Researcher: My target is the RNA-binding protein KhpA from the Microgenomates group: MKEFINYLVSLIVDNPQDVEVSERILDEKSIQYIISANEKDIGKIIGKGGKIIQAIRNIVKVLAVKHDKQVRIEVA

My starting nanobody is: QLQLVESGGGLVQAGGSMRLSCAASRNDDISYMGWHRQAPGKQRELVAKIVEGFIKYADSVKGRFTISRDNTKNTVYLQMNSLKVEDTAVYYCAARLRSGATYYWGQGTQVTVSS

Backbone model:
């Protein structure tokens, strides 16, 4: 999922080389991802009204359910 | 609704220090807290942010400013050392909930650095 999130975000931003996704395992079923990027791109990742980041969360949650995981996604 | 209250601003001489505080009105799932500033005639810019232990500073303040967060008080701090006239601005606290994408902003606190 880390690589998938990186791929999605990299398609959205102007500076894909600056995209980093950190993974932290909270417990056996819960994972936290923190998305960092160029400061000029943070607004693109979030989107107007948060619609872009919410779409990313929704897609990743579908995959997480398929792998029996709960995920948290934060933008740094 | 999440409300943010900044405090600690004021007048200080160049080379001096000042500490800003920002308290959140609720103790819920706040994942992002940060400081932005806006100088006269300039756009608002990031100064420092903290998200779940991830910390980032603007290049212009690295080594001089320190952000920290007390999760038990839902408070973020900005320790500003070696202040320069160029640091003069209104400083805004910003926060975002873990489950949301909405940015909440404080009203701002004026920091004036005199030479």
């Amino acid at each position: 999922m880390k690589e998938f999130i990186n791929y999605l975000v990299s398609l959205i931003v102007d500076n894909p080389q600056d995209v980093e996704v950190s993974e932290r395992i909270l417990d056996e079923k819960s994972i936290q991802y923190i998305i960092s990027a160029n400061e000029k791109d943070i607004g693109k990742i979030i989107g107007k009204g948060g619609k872009i980041i919410q779409a990313i969360r929704n897609i990743v949650k579908v995959l997480a359910v398929k792998h029996d995981k709960q995920v948290r996604i934060e933008v740094a | 609704q999440l409300q943010l209250v900044e405090s600690g601003g004021g007048l200080v001489q160049a080379g001096g220090s000042m500490r800003l505080s920002c308290a959140a009105s609720r103790n819920d799932d706040i994942s992002y807290m940060g400081w932005h500033r806006q100088a006269p005639g300039k756009q608002r810019e990031l100064v420092a942010k903290i998200v779940e232990g991830f910390i980032k500073y603007a290049d212009s303040v690295k080594g001089r400013f320190t952000i920290s967060r007390d999760n038990t008080k839902n408070t973020v701090y900005l320790q500003m050392n070696s202040l320069k006239v160029e640091d003069t601005a209104v400083y805004y606290c910003a926060a975002r909930l873990r489950s949301g994408a909405t940015y909440y902003w404080g009203q701002g606190t004026q920091v004036t650095v005199s030479s």

How does it sit?

Modeller: All structures and outcomes here are computed, with none measured by experiment. Numbering runs sequentially along each chain. In the binder's CDR2, Lys49 forms a salt bridge with target Glu39, while Val51, Glu52 and Phe54 cover target Gln32, Ile34, Ser36 and Ala76. CDR1 and CDR3 meet the target strand running from Arg72 to Val75. This design is our first reference.

Researcher: Binder Arg96, in CDR3, hydrogen-bonds to the backbone of target Val75. Is Arg96Ile worth synthesizing for tighter binding?

Modeller: No, it is predicted to bind far worse. No reliable pose emerges, but isoleucine's side chain cannot donate that hydrogen bond, which may contribute.

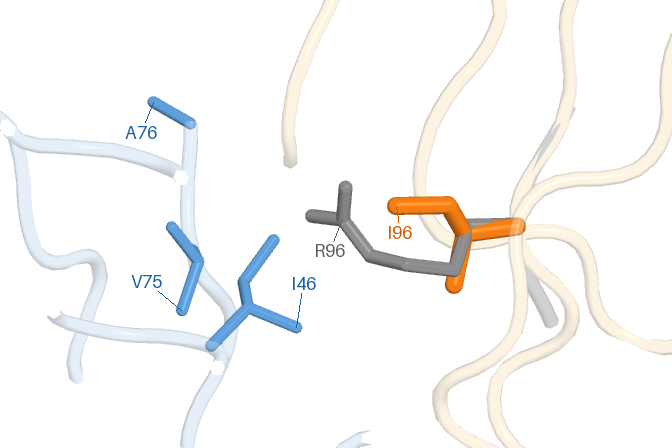
Arg96Ile overlaid on the earlier pose, with the old side chain gray, the new one orange, and target Ile46, Val75 and Ala76 blue. The close-ups each come from a single predicted structure, whose polar contacts are dashed; the discussion ignores those that don't recur across predictions.

Researcher: Binder Ser31 hydrogen-bonds to target Glu74, and binder Phe54 rests against target Ser36 and Ala76. Does Ser31Arg+Phe54Val weaken binding?

Modeller: Yes, predicted binding is much weaker. The variant cannot be placed with confidence, and this round cannot separate the two substitutions.

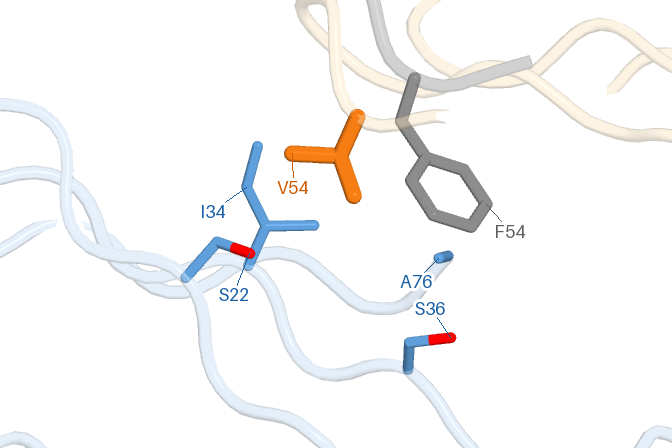
Phe54Val beside target Ser22, Ile34, Ser36 and Ala76.

Researcher: Ser99, in CDR3, only grazes target Arg57. Does Ser99Asp improve binding, or is it a liability?

Modeller: It greatly improves predicted binding and becomes the reference. Aspartate lies against target Ile53 and forms a salt bridge with target Arg57, which probably outweighs repulsion from nearby target Glu74. Elsewhere, binder Tyr32, Lys49 and Glu52 gain contacts with target Ala76, Ser36 and Gln32, respectively, while binder Arg96 loses its bond to target Val75.

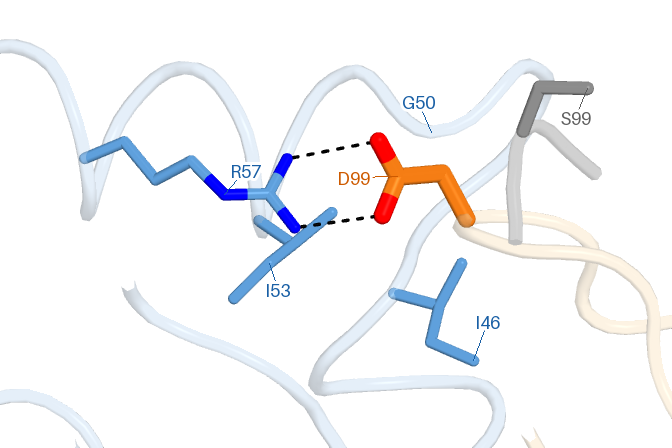
Ser99Asp near target Ile53 and Arg57, with the old binder overlaid on the new pose.

Researcher: Binder Arg96 now hydrogen-bonds to the backbone of target Ala76. Is Arg96Asn worth making?

Modeller: No, it is expected to bind far worse, and its pose is uncertain. Asparagine can donate hydrogen bonds but may lack the reach or charge.

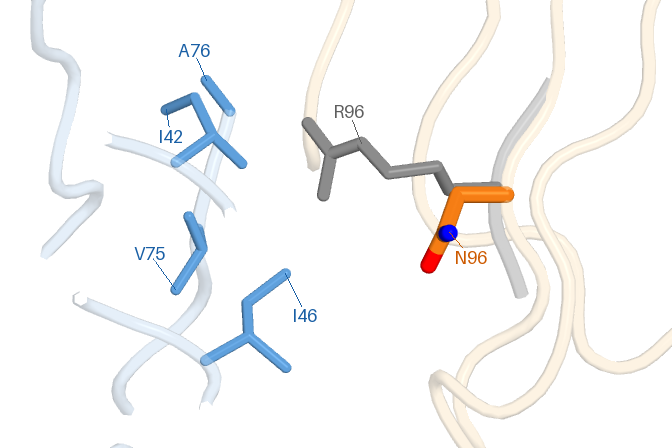
Arg96Asn overlaid on the earlier pose, near target Val75 and Ala76.

Researcher: Does Arg96Tyr, at that same backbone contact, make a weaker binder?

Modeller: Yes, far weaker in the prediction, again without a dependable pose. A large polar side chain apparently is not enough to replace arginine.

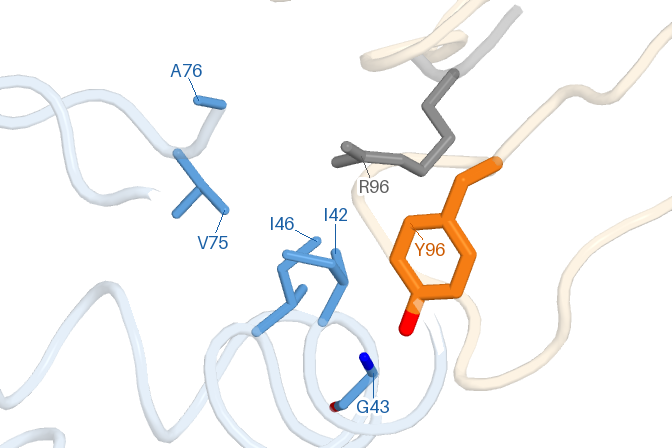
Arg96Tyr with target Ile42, Ile46, Val75 and Ala76.

Researcher: Binder Phe54 covers target Ser22, Ile34, Ser36 and Ala76, and binder Tyr103 hydrogen-bonds to target Glu39. Is Phe54Ile+Tyr103Val an improvement or a liability?

Modeller: A large predicted liability. Isoleucine retains only target Ile34, valine makes no steady contact, and the pose shifts. Despite some new contacts, the salt bridge from binder Glu52 to target Arg72 is lost. Either substitution could be responsible.

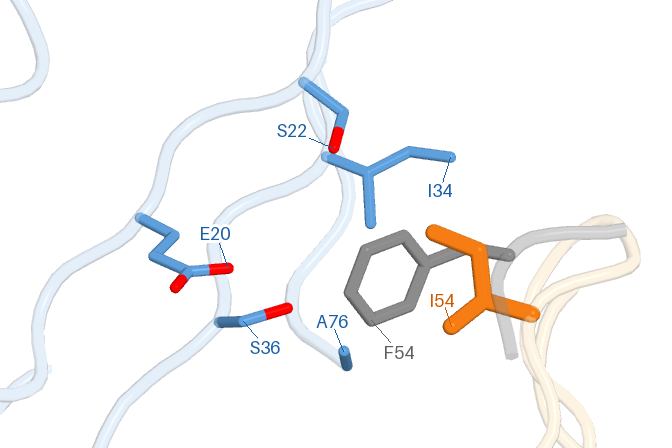
Phe54Ile with target Ser22, Ile34, Ser36 and Ala76.

Researcher: Lys56, in CDR2, forms a salt bridge with target Glu20, and Gly100, in CDR3, brushes target Ile46. Is Lys56Arg+Gly100Asn worth synthesizing?

Modeller: Likely yes: predicted binding improves, and both substitutions join the reference. Arginine keeps the salt bridge and asparagine still hardly meets the target, so the contacts do not explain the gain or assign it to either one.

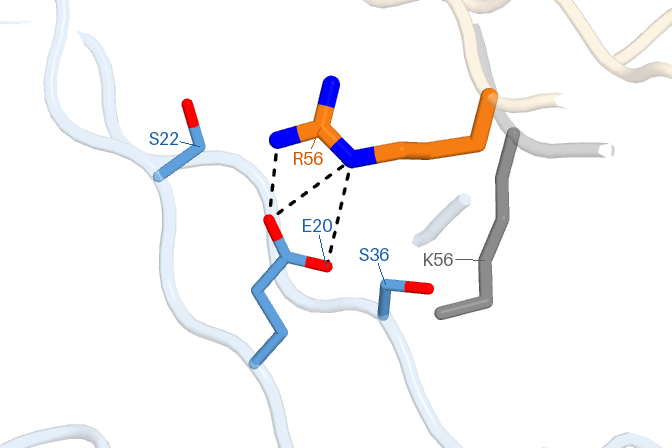
Lys56Arg near target Glu20, Ser22 and Ser36.

Researcher: Binder Asp99 touches target Ile53 and pairs with target Arg57. Does Asp99Tyr weaken binding?

Modeller: Yes, modelled binding falls sharply. Tyrosine touches both residues and hydrogen-bonds to the arginine, but that seems a poor replacement for charge pairing. CDR2 also loses hydrogen bonds to target Ser36 and Gln32.

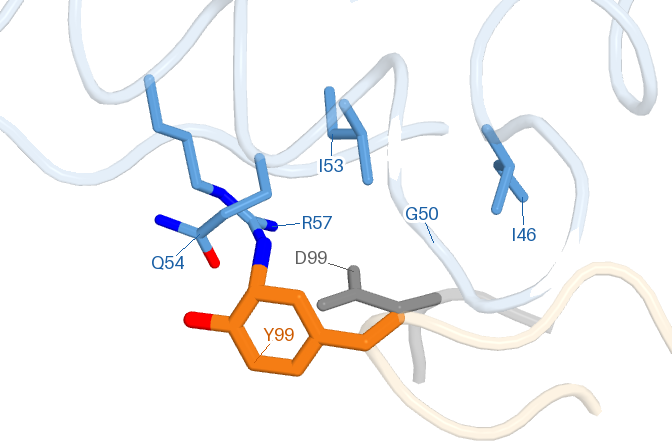
Asp99Tyr beside target Ile53, Gln54 and Arg57.

Researcher: Binder Phe54 lies on the strands around target Ile34, while binder Asn100 skims target Ile46. Does Phe54Tyr+Asn100Tyr help or hurt?

Modeller: Neither; it is predicted to be about neutral, so the reference stands. Binder Tyr54 keeps the ring's packing and adds hydrogen bonds to target Glu20 and Ser36, which perhaps only repay the cost of shedding water. Binder Tyr100 remains peripheral.

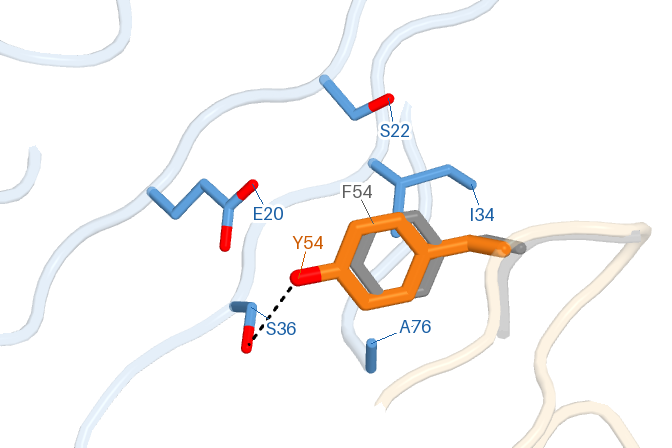
Phe54Tyr with target Glu20, Ser22, Ile34 and Ser36.

Researcher: Binder Val51 sits against target Ala76. Is Val51Gln worth making?

Modeller: No, it is expected to bind worse. Glutamine keeps that contact and adds a hydrogen bond to the backbone of target Val75, so the contacts alone do not explain the loss. A compact, nonpolar side chain may fit better.

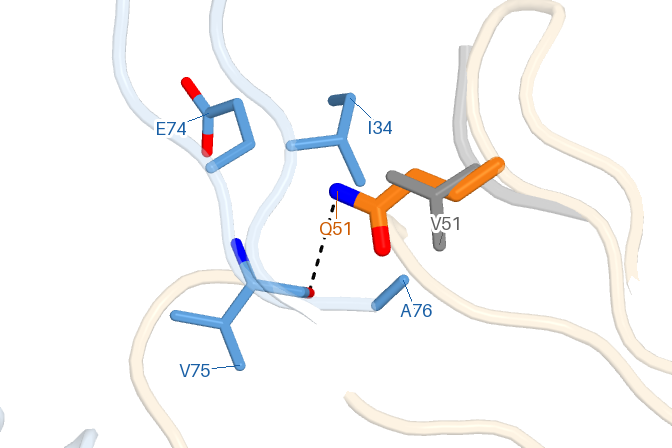
Val51Gln near target Val75 and Ala76.

Researcher: Binder Glu52 hydrogen-bonds to target Arg24 and Gln32 and pairs with target Arg72, close to target Glu74. Does Glu52Asp make a weaker binder?

Modeller: No, predicted binding is about unchanged, and the reference keeps glutamate. Aspartate retains the charge and those partners, which probably explains the tolerance, although CDR2 loses contacts with target Ser36.

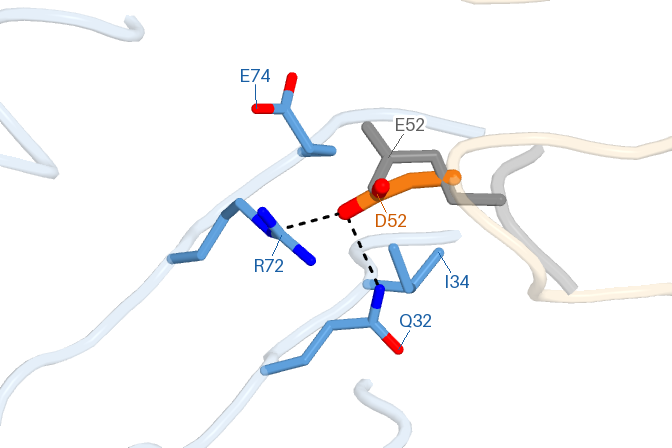
Glu52Asp among target Gln32, Ile34, Arg72 and Glu74.

Researcher: Binder Phe54 spans target Ser22, Ile34, Ser36 and Ala76. Is Phe54Asn an improvement or a liability?

Modeller: A predicted liability. Asparagine hydrogen-bonds to target Ser22 and touches target Ile34 but covers less of the patch. As a lone substitution, it suggests that the ring's broad packing matters.

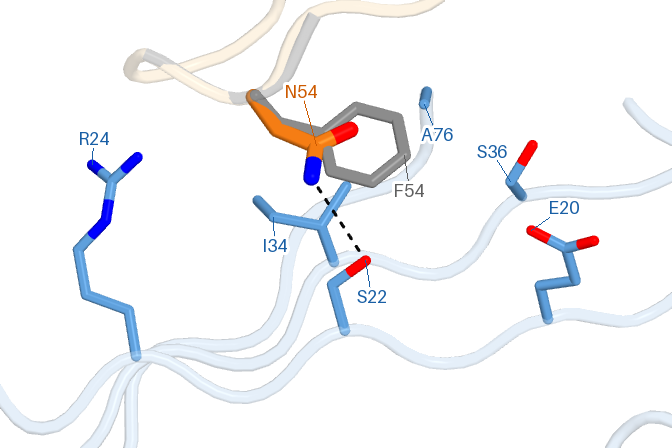
Phe54Asn beside target Ser22, Ile34, Ser36 and Ala76.

Researcher: In this reference, binder Arg96 hydrogen-bonds to the backbone of target Val75, and binder Ala101 touches target Ile46. Is Arg96His+Ala101Val worth synthesizing?

Modeller: No, computed binding is far worse, with no trustworthy pose. That fits the earlier rounds replacing Arg96, though the valine may contribute too.

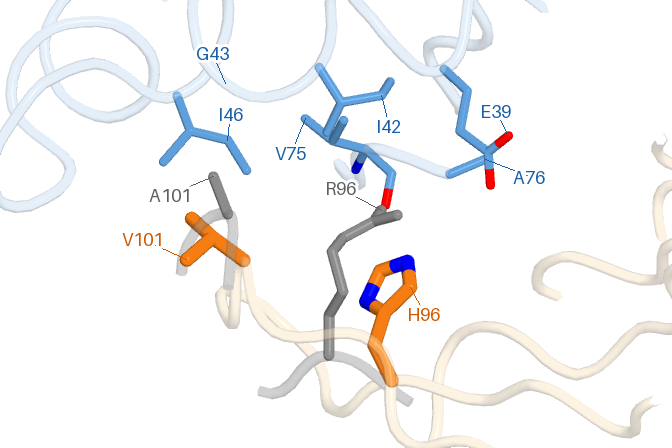
Arg96His+Ala101Val with target Ile42, Ile46, Val75 and Ala76.

Researcher: Gly53, in CDR2, scarcely reaches target Arg24. Does Gly53Trp weaken binding?

Modeller: No, it is predicted to strengthen it, and it joins the reference. Tryptophan spreads across target Ser22, Glu23, Arg24, Gln32 and Ile34 and hydrogen-bonds to that glutamine. Covering this strand surface likely outweighs losing the backbone hydrogen bond from binder Glu52 to target Arg24.

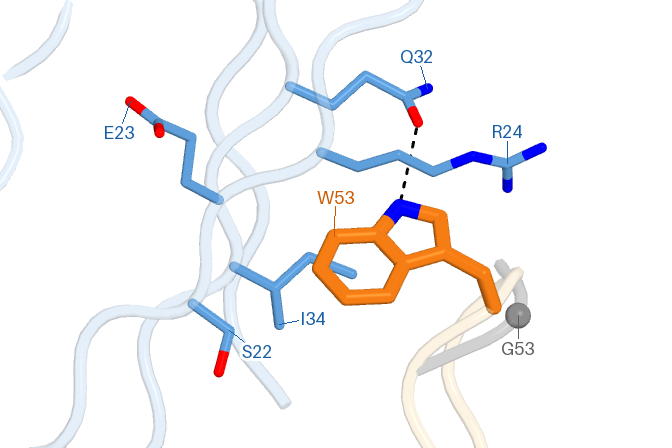
Gly53Trp with target Ser22, Glu23, Arg24, Gln32 and Ile34.

Researcher: Binder Asp99 still meets target Ile53 and Arg57. Does Asp99Phe help or hurt?

Modeller: It hurts predicted binding. Phenylalanine contacts both, plus target Ile73, but cannot form the salt bridge. As with tyrosine, an aromatic ring apparently cannot make up for the missing charge.

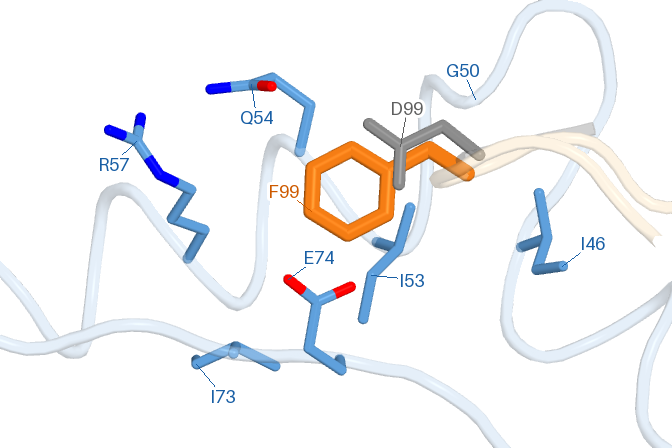
Asp99Phe near target Ile53, Arg57 and Ile73.

Researcher: Arg98, in CDR3, forms a salt bridge with target Glu74 but lies near the positive target Arg57. Is Arg98His worth making for tighter binding?

Modeller: Probably not; modelled binding looks unchanged, and the reference stays. Histidine hydrogen-bonds to target Glu74, and reduced repulsion may offset the lost salt bridge.

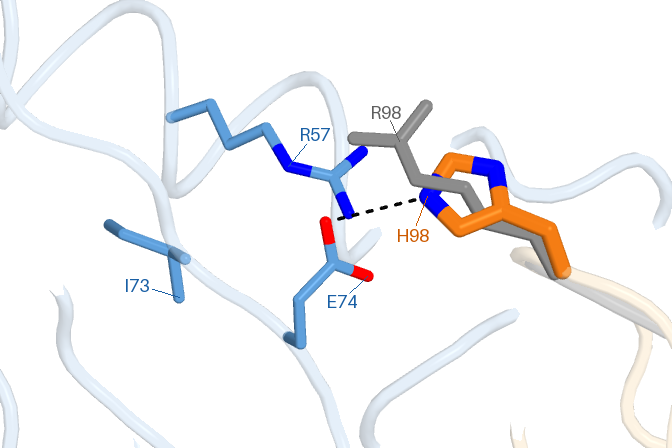
Arg98His with target Arg57, Ile73 and Glu74.

Researcher: Binder Lys49 pairs with target Glu39 and hydrogen-bonds to target Ser36 and the backbone of target Ala76. Does Lys49Tyr make a weaker binder?

Modeller: No, predicted binding is about the same, so lysine stays. Tyrosine keeps only packing against target Ala76, and binder Glu52 and Tyr103 lose hydrogen bonds as well. The contacts do not explain why this costs so little.

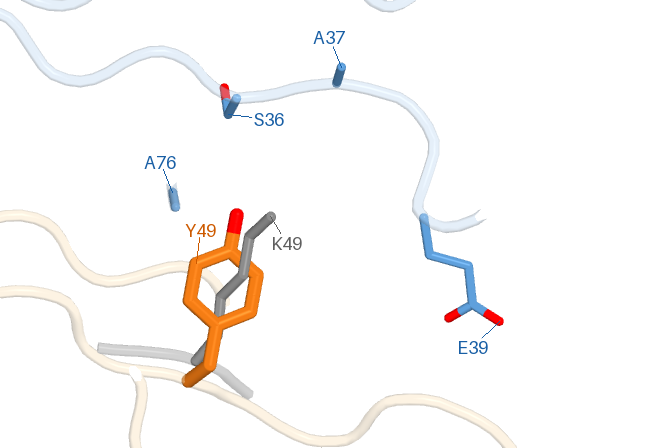
Lys49Tyr beside target Ser36, Glu39 and Ala76.

Researcher: Binder Arg98 both lies against target Glu74 and pairs with its charge. Does Arg98Trp improve binding, or is it a liability?

Modeller: It is a severe liability in the prediction. Tryptophan touches the glutamate without a polar bond. Since histidine is tolerated, the missing bond or the added bulk is a likelier cause than lost charge alone.

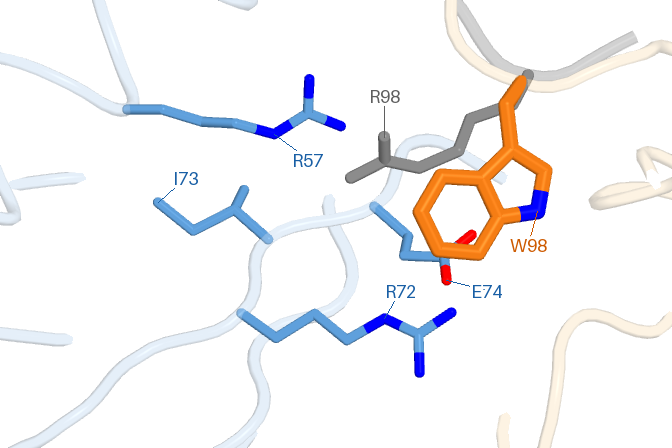
Arg98Trp with target Arg57, Arg72, Ile73 and Glu74.

Researcher: Which design comes out best overall?

Modeller: The one carrying Gly53Trp+Lys56Arg+Ser99Asp+Gly100Asn. It has a confidently modelled interface and is predicted to bind far better than the start.

Its sequence is: QLQLVESGGGLVQAGGSMRLSCAASRNDDISYMGWHRQAPGKQRELVAKIVEWFIRYADSVKGRFTISRDNTKNTVYLQMNSLKVEDTAVYYCAARLRDNATYYWGQGTQVTVSS

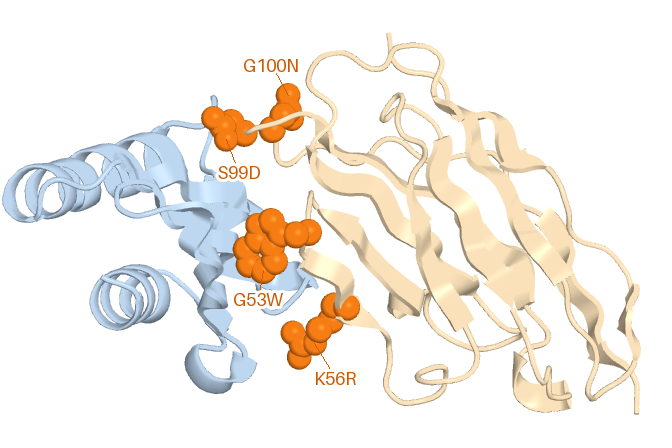
The final complex, with the target pale blue, the binder pale orange, and side chains that differ from the start as orange spheres.

Researcher: What does this target want from a binder?

Modeller: The predictions favor aspartate at binder position 99, facing Arg57 on the target's helix, and aromatic rings at binder positions 53 and 54, covering the strands around target Ile34. They favor keeping binder Arg96, although it shows no steady contact in the final model, along with a compact valine at 51 and a side chain at 98 that makes a polar bond to target Glu74. Either acidic residue serves at binder position 52, and 49 tolerates tyrosine. Binder Arg56 and Asn100 are supported only as a pair.

In the binder, they argue against aromatics at 99, tryptophan at 98, glutamine at 51 and removing the ring at 54. Extra hydrogen bonds alone are no assurance of tighter predicted binding.